User: The target is a RES family NAD+ phosphorylase from Betaproteobacteria.

Target sequence: MSRLPPADLASQPLVTISQDPASLARVSGHKSGEPYFGRHGANRFDDPRLPESNRFGTCYLGRSVVVAMAETVLHDEVAVNGEFKVALDELQRRYVVSFTGSPLTLADCTGVALKRMGLDGRFSADASYDETQQWSVAIHDHPRGVDGFLYMSRHINDDCAVVLFNRAKPKLRAARYDPLLSNADAASAIATLHVVPI

Starting binder: GYPNMARLERDDVRFLLTFADVDEDPETGDLLPGAVLVFVRERDPSTGEMRTRTFFFEVDARIVGADREASVEALLDELLDDIDAAR

Modelled complex:
Amino acid sequence: MSRLPPADLASQPLVTISQDPASLARVSGHKSGEPYFGRHGANRFDDPRLPESNRFGTCYLGRSVVVAMAETVLHDEVAVNGEFKVALDELQRRYVVSFTGSPLTLADCTGVALKRMGLDGRFSADASYDETQQWSVAIHDHPRGVDGFLYMSRHINDDCAVVLFNRAKPKLRAARYDPLLSNADAASAIATLHVVPI
Amino acid sequence: GYPNMARLERDDVRFLLTFADVDEDPETGDLLPGAVLVFVRERDPSTGEMRTRTFFFEVDARIVGADREASVEALLDELLDDIDAAR
Repeated sequence: MSRLPPADLASQPLVTISQDPASLARVSGHKSGEPYFGRHGANRFDDPRLPESNRFGTCYLGRSVVVAMAETVLHDEVAVNGEFKVALDELQRRYVVSFTGSPLTLADCTGVALKRMGLDGRFSADASYDETQQWSVAIHDHPRGVDGFLYMSRHINDDCAVVLFNRAKPKLRAARYDPLLSNADAASAIATLHVVPI
Repeated sequence: GYPNMARLERDDVRFLLTFADVDEDPETGDLLPGAVLVFVRERDPSTGEMRTRTFFFEVDARIVGADREASVEALLDELLDDIDAAR
């Protein structure tokens, strides 16, 4: 029996930050239609509730291209002999998406704020999504009405990922789609992470 | 072509290069450096197995525009001086 949201979470204040959409990045297999808010319930912070048509949608982003790439291309992979081996065509078919818009209000689920909620690093890293999805629901339904939340990247130490709820959709839009292999920040990320095309 | 990649081979070493041109910072209008990422596929002389070495270069002007092929050749000449080109 582990770290489910407390019954009184809705009556507790959330620590929040203001996030400029221009500072966010997403790596996508699509060259249009971003930000996409999926409702299939399979990801770490997706709404698991039924019927599927009543789920809130989620969009996963990084506060850097390196985080966005790691969350997409690396997924649950672990480096082998210091390398992340990735098929070249997986790199070739992806885009770095940048954004523009109005400031987002995010719950802070990192550092001290995470500890104050009774959570730890498993929030970002646990292979089982049951508890993390319930936390996402509780944060989404919190009276503060946040646009999403900030959490620690499990691949990039000291950097953060973001999940947005579909209520954030009016606040941001895609500004540009760069092919991954022609984006300078992605090139730097590939070198830093030692991603090797095969 | 070479819109964002080039492949070549010299001295039994295979190179794959990817290119990101200089860009503008949308907030300030300042030019942001571009990048060249070079994958060097070679046989490791100590183990005999194929390995890939990765090099990253910031680029401020060398890849802009119609001179991309000449810039790639110049970059590879510099790399070969720094890498034992035979191995």

Expert: Every structure and binding outcome here comes from computation, not from experimental measurement.

User: What does P33Y, in the binder's fourth strand, do?

Expert: Predicted affinity rises sharply, and this becomes the working design. P33 only grazes the target's A184, and Y33 has no steady target contact. Elsewhere, binder D21 gains a backbone-to-backbone hydrogen bond with target S182. Binder A20 and A35 lose their packing against target N183 and A184, respectively, and binder D23 loses its salt bridge to target R176. The benefit seems indirect: proline restricts the backbone, so removing it may let the strands settle differently.

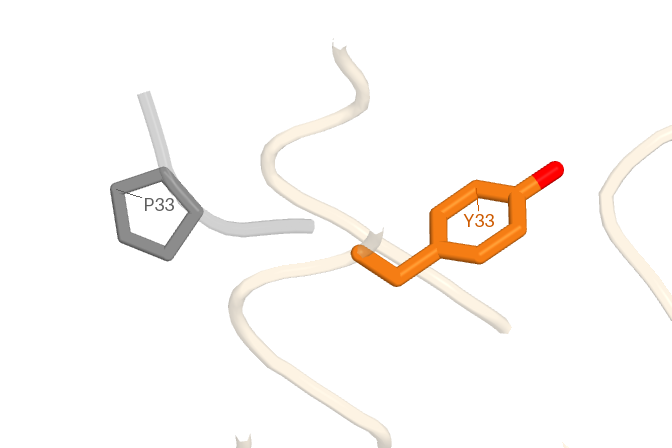
P33Y, with the old binder laid onto the new pose, the old side chain gray and the new one orange; target residues, blue in close-ups, are too distant to appear here. These views use one predicted model apiece and draw its polar contacts as dashes; the discussion ignores those that don't recur across predictions.

User: What about T18F in the second strand, together with Y33V?

Expert: Predicted binding is stronger, and both replacements are carried forward. T18 only brushes the target's L181, whereas F18 packs against both L88 and L181. Position 33 still has no steady contact. Binder T54 picks up target I190 and binder F56 picks up target A184, while binder M5 leaves target Q92. A large nonpolar ring against two leucines is a plausible source of the gain, but this trial cannot separate the two replacements.

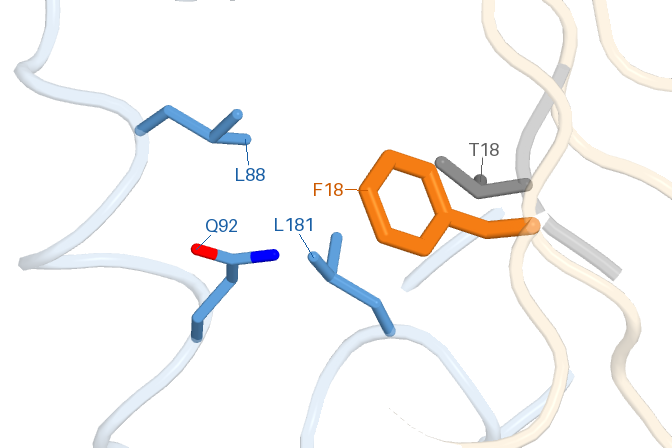
T18F with target residues L88, Q92 and L181.

User: How does leucine fare at that position, with F18L?

Expert: Computed binding goes down steeply, so F18 stays. Leucine keeps the contact with target L181 but loses L88. Binder L37 gains packing on target A191, and binder T52 a backbone hydrogen bond to target E83, but binder Y2, A20 and T54 lose their packing on target Q92, A184 and I190, respectively. Leucine is nonpolar too, so the likely shortfall is in reach and shape.

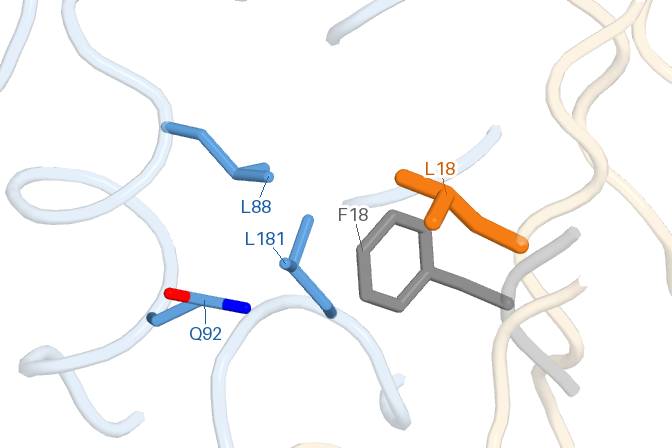
F18L beside the target's L88, Q92 and L181.

User: What happens with F56V, in the fifth strand?

Expert: Predicted affinity is lower, and the working design keeps F56. The ring lies across A184, A187 and S188 on a target helix, while valine reaches only A187. Binder T54 also loses its packing on target I190. Those small helix residues probably offer a shallow surface that a broad ring covers better than a short, branched side chain.

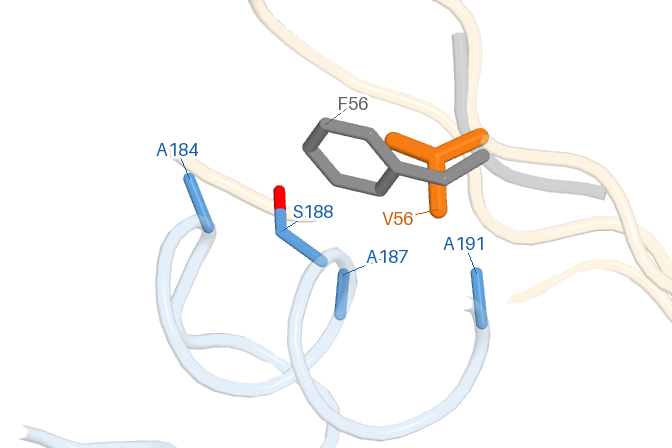
F56V with target residues A184, A187, S188 and A191.

User: And F55L, at the neighboring position?

Expert: Computed binding goes up, so L55 joins the working design. Both phenylalanine and leucine make only glancing contact with target A191, and the one change elsewhere is that binder F56 stops packing on target A184. The contacts do not explain the gain. Neighboring side chains in a strand point opposite ways, so position 55 may act through the binder's own packing.

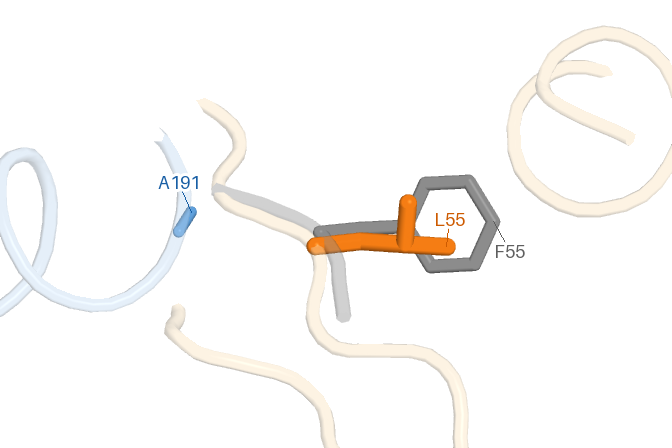
F55L beside the target's A191.

User: What comes of pairing F18R with L37Y, in the fourth strand?

Expert: Predicted binding is much weaker, and neither replacement is kept. In the working design, F18 rests on target L88 and L181, and L37 on target A187 and I190. The variant cannot be placed reliably on the target, so its contacts are unknown. A charged arginine and a bulkier, hydroxyl-bearing tyrosine could each suit these nonpolar patches poorly.

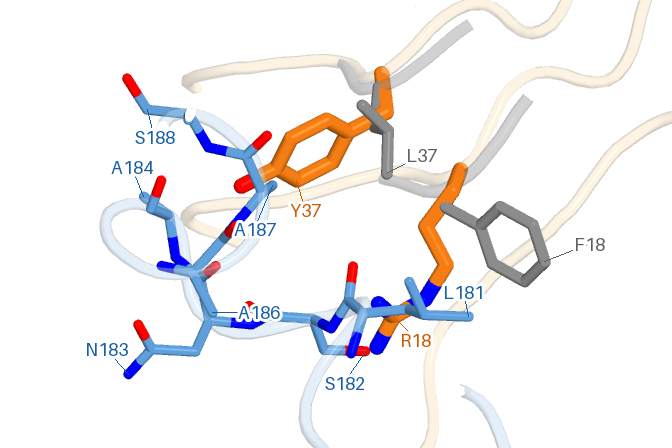
L37Y and F18R, with the variant laid onto the earlier design's pose, near target residues including L181, A184 and A187.

User: What does T54A do in the fifth strand?

Expert: Predicted affinity is about the same, and T54 remains. Threonine packs against target I190 and A191 and hydrogen bonds to the backbone of V195. Alanine only skims those three and V196. Giving up both the packing and the bond costs little, perhaps because a hydrogen bond at an interface largely replaces one made to water.

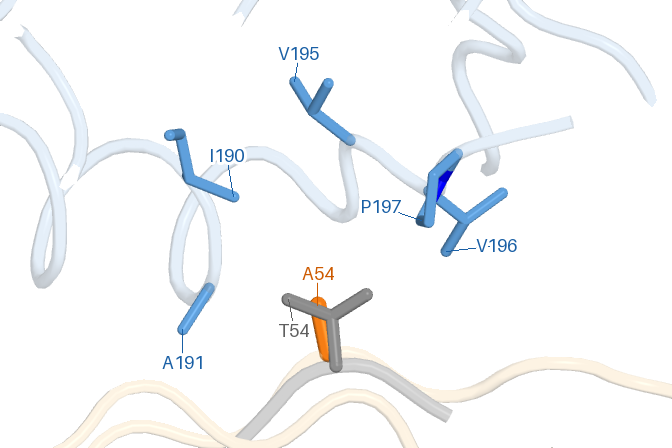
T54A with the target's I190, A191, V195, V196 and P197.

User: How do L37Y and F39Y, both in the fourth strand, fare together?

Expert: Predicted affinity falls a long way, leaving the working design as it is. L37 and F39 share the target's I190, with L37 also on A187 and F39 on P197. No dependable bound arrangement emerges for the two tyrosines. Their hydroxyls, or the extra bulk at 37, may be hard to accommodate on this nonpolar surface, though the trial isolates neither replacement.

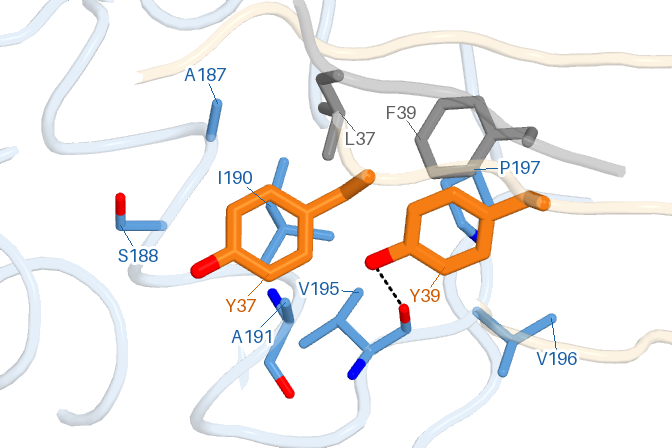
F39Y and L37Y with target residues including A187, I190, V195 and P197.

User: What about N4Q, in a binder loop, along with L37M?

Expert: Computed binding goes down sharply, and both are set aside. N4 lightly touches target S182, while Q4 has no steady contact. M37 keeps target A187 but trades I190 for L181. Binder Y2 loses its own packing on L181, and binder F56 regains target A184. The longer, more flexible methionine may fit beside I190 less well than leucine, but N4Q could also contribute.

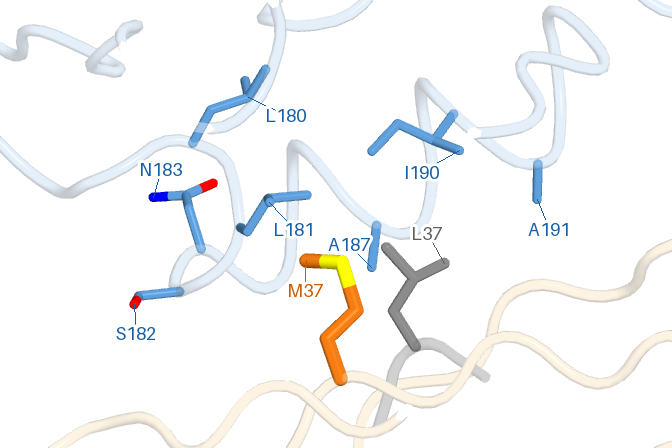
L37M among target residues including L181, A187 and I190.

User: What is the effect of V38I, in the fourth strand?

Expert: Predicted binding is essentially unchanged, so V38 stays. Neither side chain makes steady contact with the target. Lying between binder L37 and F39, this position probably faces away from the interface, where one more carbon makes little difference.

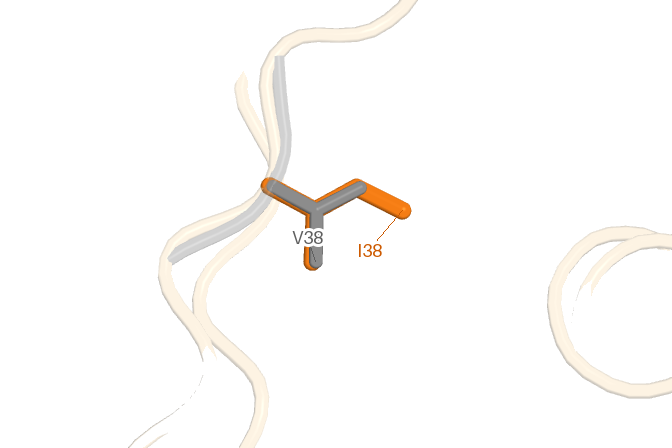
V38I, with no target residue near enough to be drawn.

User: And D21F, in a loop, combined with T54V?

Expert: Predicted affinity is far lower, and neither is carried forward. D21 makes marginal contact with target S182 and A184, and F21 packs on A184. V54 keeps target I190 and A191 and adds V196, but cannot make threonine's hydrogen bond to the V195 backbone. Since T54A gives up that bond at little cost, its loss alone is an unlikely cause. The contacts leave the drop unexplained, and either replacement could be responsible.

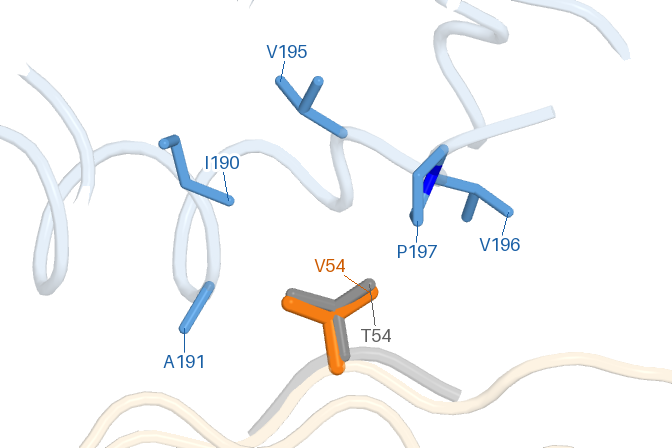
T54V with target residues I190, A191, V195, V196 and P197.

User: What happens when F18Y accompanies F56V?

Expert: Predicted binding is far weaker, so both phenylalanines stay. F18 covers target L88 and L181, and F56 covers target A187 and S188, but the variant's placement is too uncertain to assign contacts. F56V alone lowers predicted affinity in an earlier working design. The larger fall here suggests that a hydroxyl near the two target leucines adds a penalty, although F18Y is not isolated.

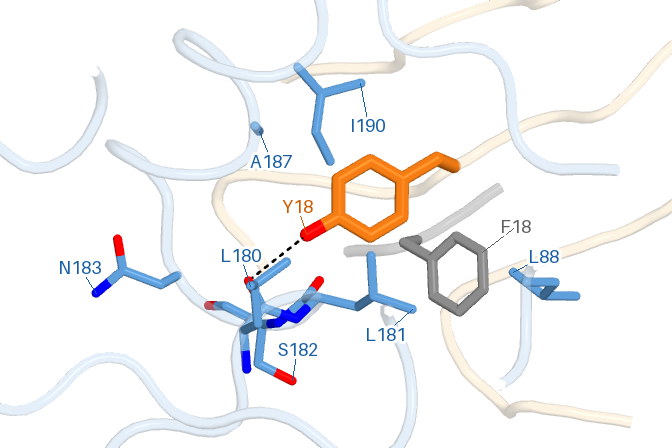
F18Y with target residues including L88, L180, L181 and I190.

User: How does D60N, in a binder loop, turn out?

Expert: Computed binding holds about level, and the working design keeps D60. Neither aspartate nor asparagine has a steady partner on the target, so the negative charge here appears to matter little.

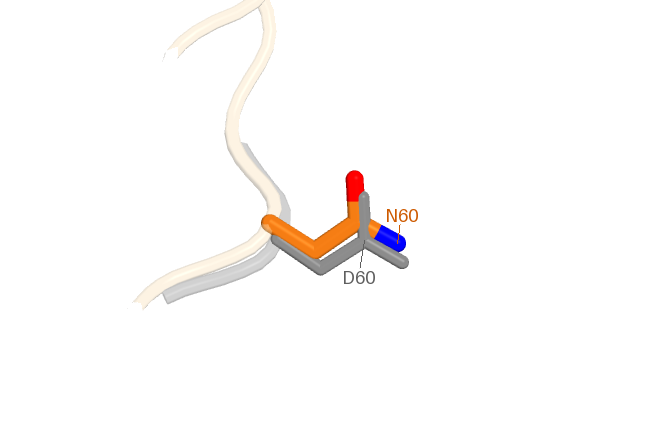
D60N, with no target residue within drawing distance.

User: What about Y2H, in the loop at the start of the binder?

Expert: Predicted affinity hardly moves, and Y2 stays. Tyrosine packs against target Q92 and L181 and hydrogen bonds to the L181 backbone, whereas histidine makes no lasting contact. Chain ends are often mobile, which may be why these contacts seem to contribute so little.

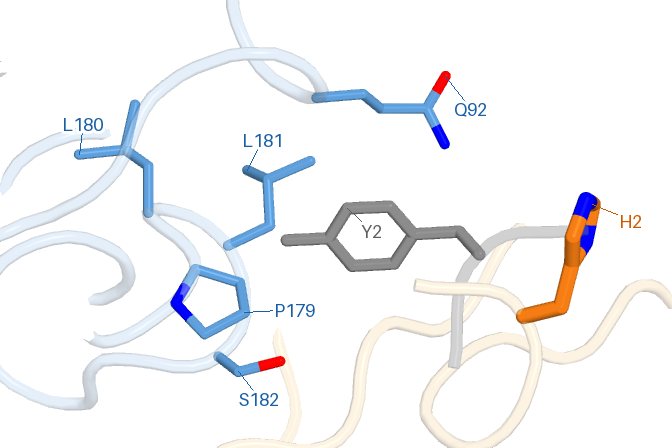
Y2H with the target's Q92, P179, L180, L181 and S182.

User: What does F18L do now that the working design carries L55?

Expert: Predicted affinity again falls steeply, and F18 is retained. Leucine once more holds target L181 and loses L88, while binder L37 gains target A191 and binder A20 loses target A184. The same result in two backgrounds supports the inference that the ring matters because it spans both target leucines.

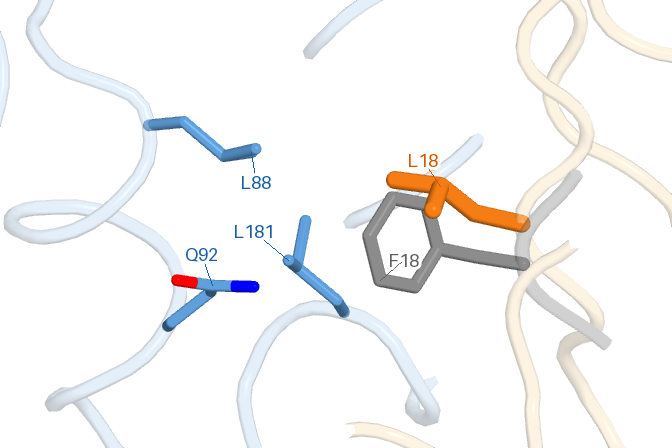
F18L with target residues L88, Q92 and L181.

User: And F56L, in the fifth strand?

Expert: Predicted binding is weaker, so F56 stays. Leucine keeps target A187 and S188 and even adds A191. Binder Y2 gains target P179, but binder A20 and T54 lose their packing on target S182 and A191, respectively. Valine touches less of the helix than phenylalanine and leucine touches more, yet both do worse, which suggests that the flat aromatic shape is what counts.

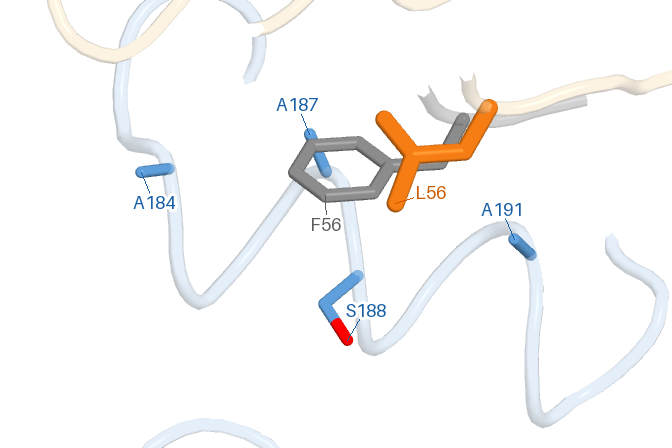
F56L beside the target's A184, A187, S188 and A191.

User: What does F39Y do on its own?

Expert: Computed binding goes down by a wide margin, and F39 is kept. Phenylalanine packs on target I190 and P197. Tyrosine keeps P197 and gains a hydrogen bond to the backbone of target V195, but loses I190. Accommodating the hydroxyl probably draws the ring off that nonpolar side chain, and the new bond does not compensate. This replacement could also be enough to account for the result with L37Y and F39Y together.

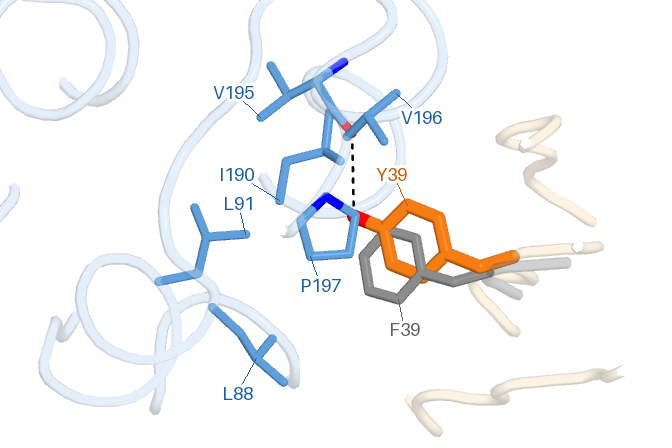
F39Y with target residues L88, L91, I190, V195, V196 and P197.

User: Which design is best overall, and what does this target want from a binder?

Expert: The best is the working design carrying T18F, P33V and F55L, with position 33 reached by way of tyrosine. Its predicted affinity is far higher than the starting binder's, and its interface is modelled with confidence.

Final binder: GYPNMARLERDDVRFLLFFADVDEDPETGDLLVGAVLVFVRERDPSTGEMRTRTLFFEVDARIVGADREASVEALLDELLDDIDAAR

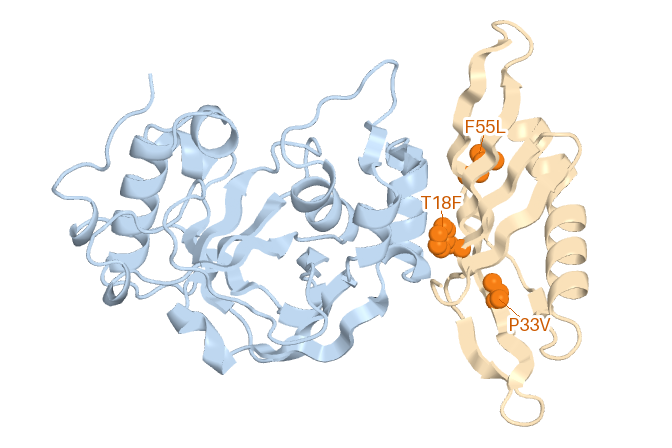
The whole final complex, with the target pale blue, the binder pale orange and the side chains that differ from the start shown as orange spheres.

The predictions favor binder strands that present well-fitted nonpolar side chains to the target's helices and the strand around P197. Three phenylalanines have the clearest support: F18 across target L88 and L181, F39 on target I190 and P197, and F56 over target A187 and S188. Leucine at 37, against target A187 and I190, also looks preferred, though its alternatives appear only in paired replacements. Binder L16, A20 and T52 add packing, but no trial tests them. Away from the main contacts, the predictions favor leucine at 55 and replacing the proline at 33.

They argue against smaller aliphatic side chains at 18 or 56 and a hydroxyl on the ring at 39. Paired trials also caution, less firmly, against arginine or tyrosine at 18, tyrosine or methionine at 37, and D21F with T54V. The side-chain hydrogen bonds from binder Y2 and T54 can each be lost with little change in predicted binding, so the priority is close nonpolar packing, which should not be traded for an extra hydrogen bond.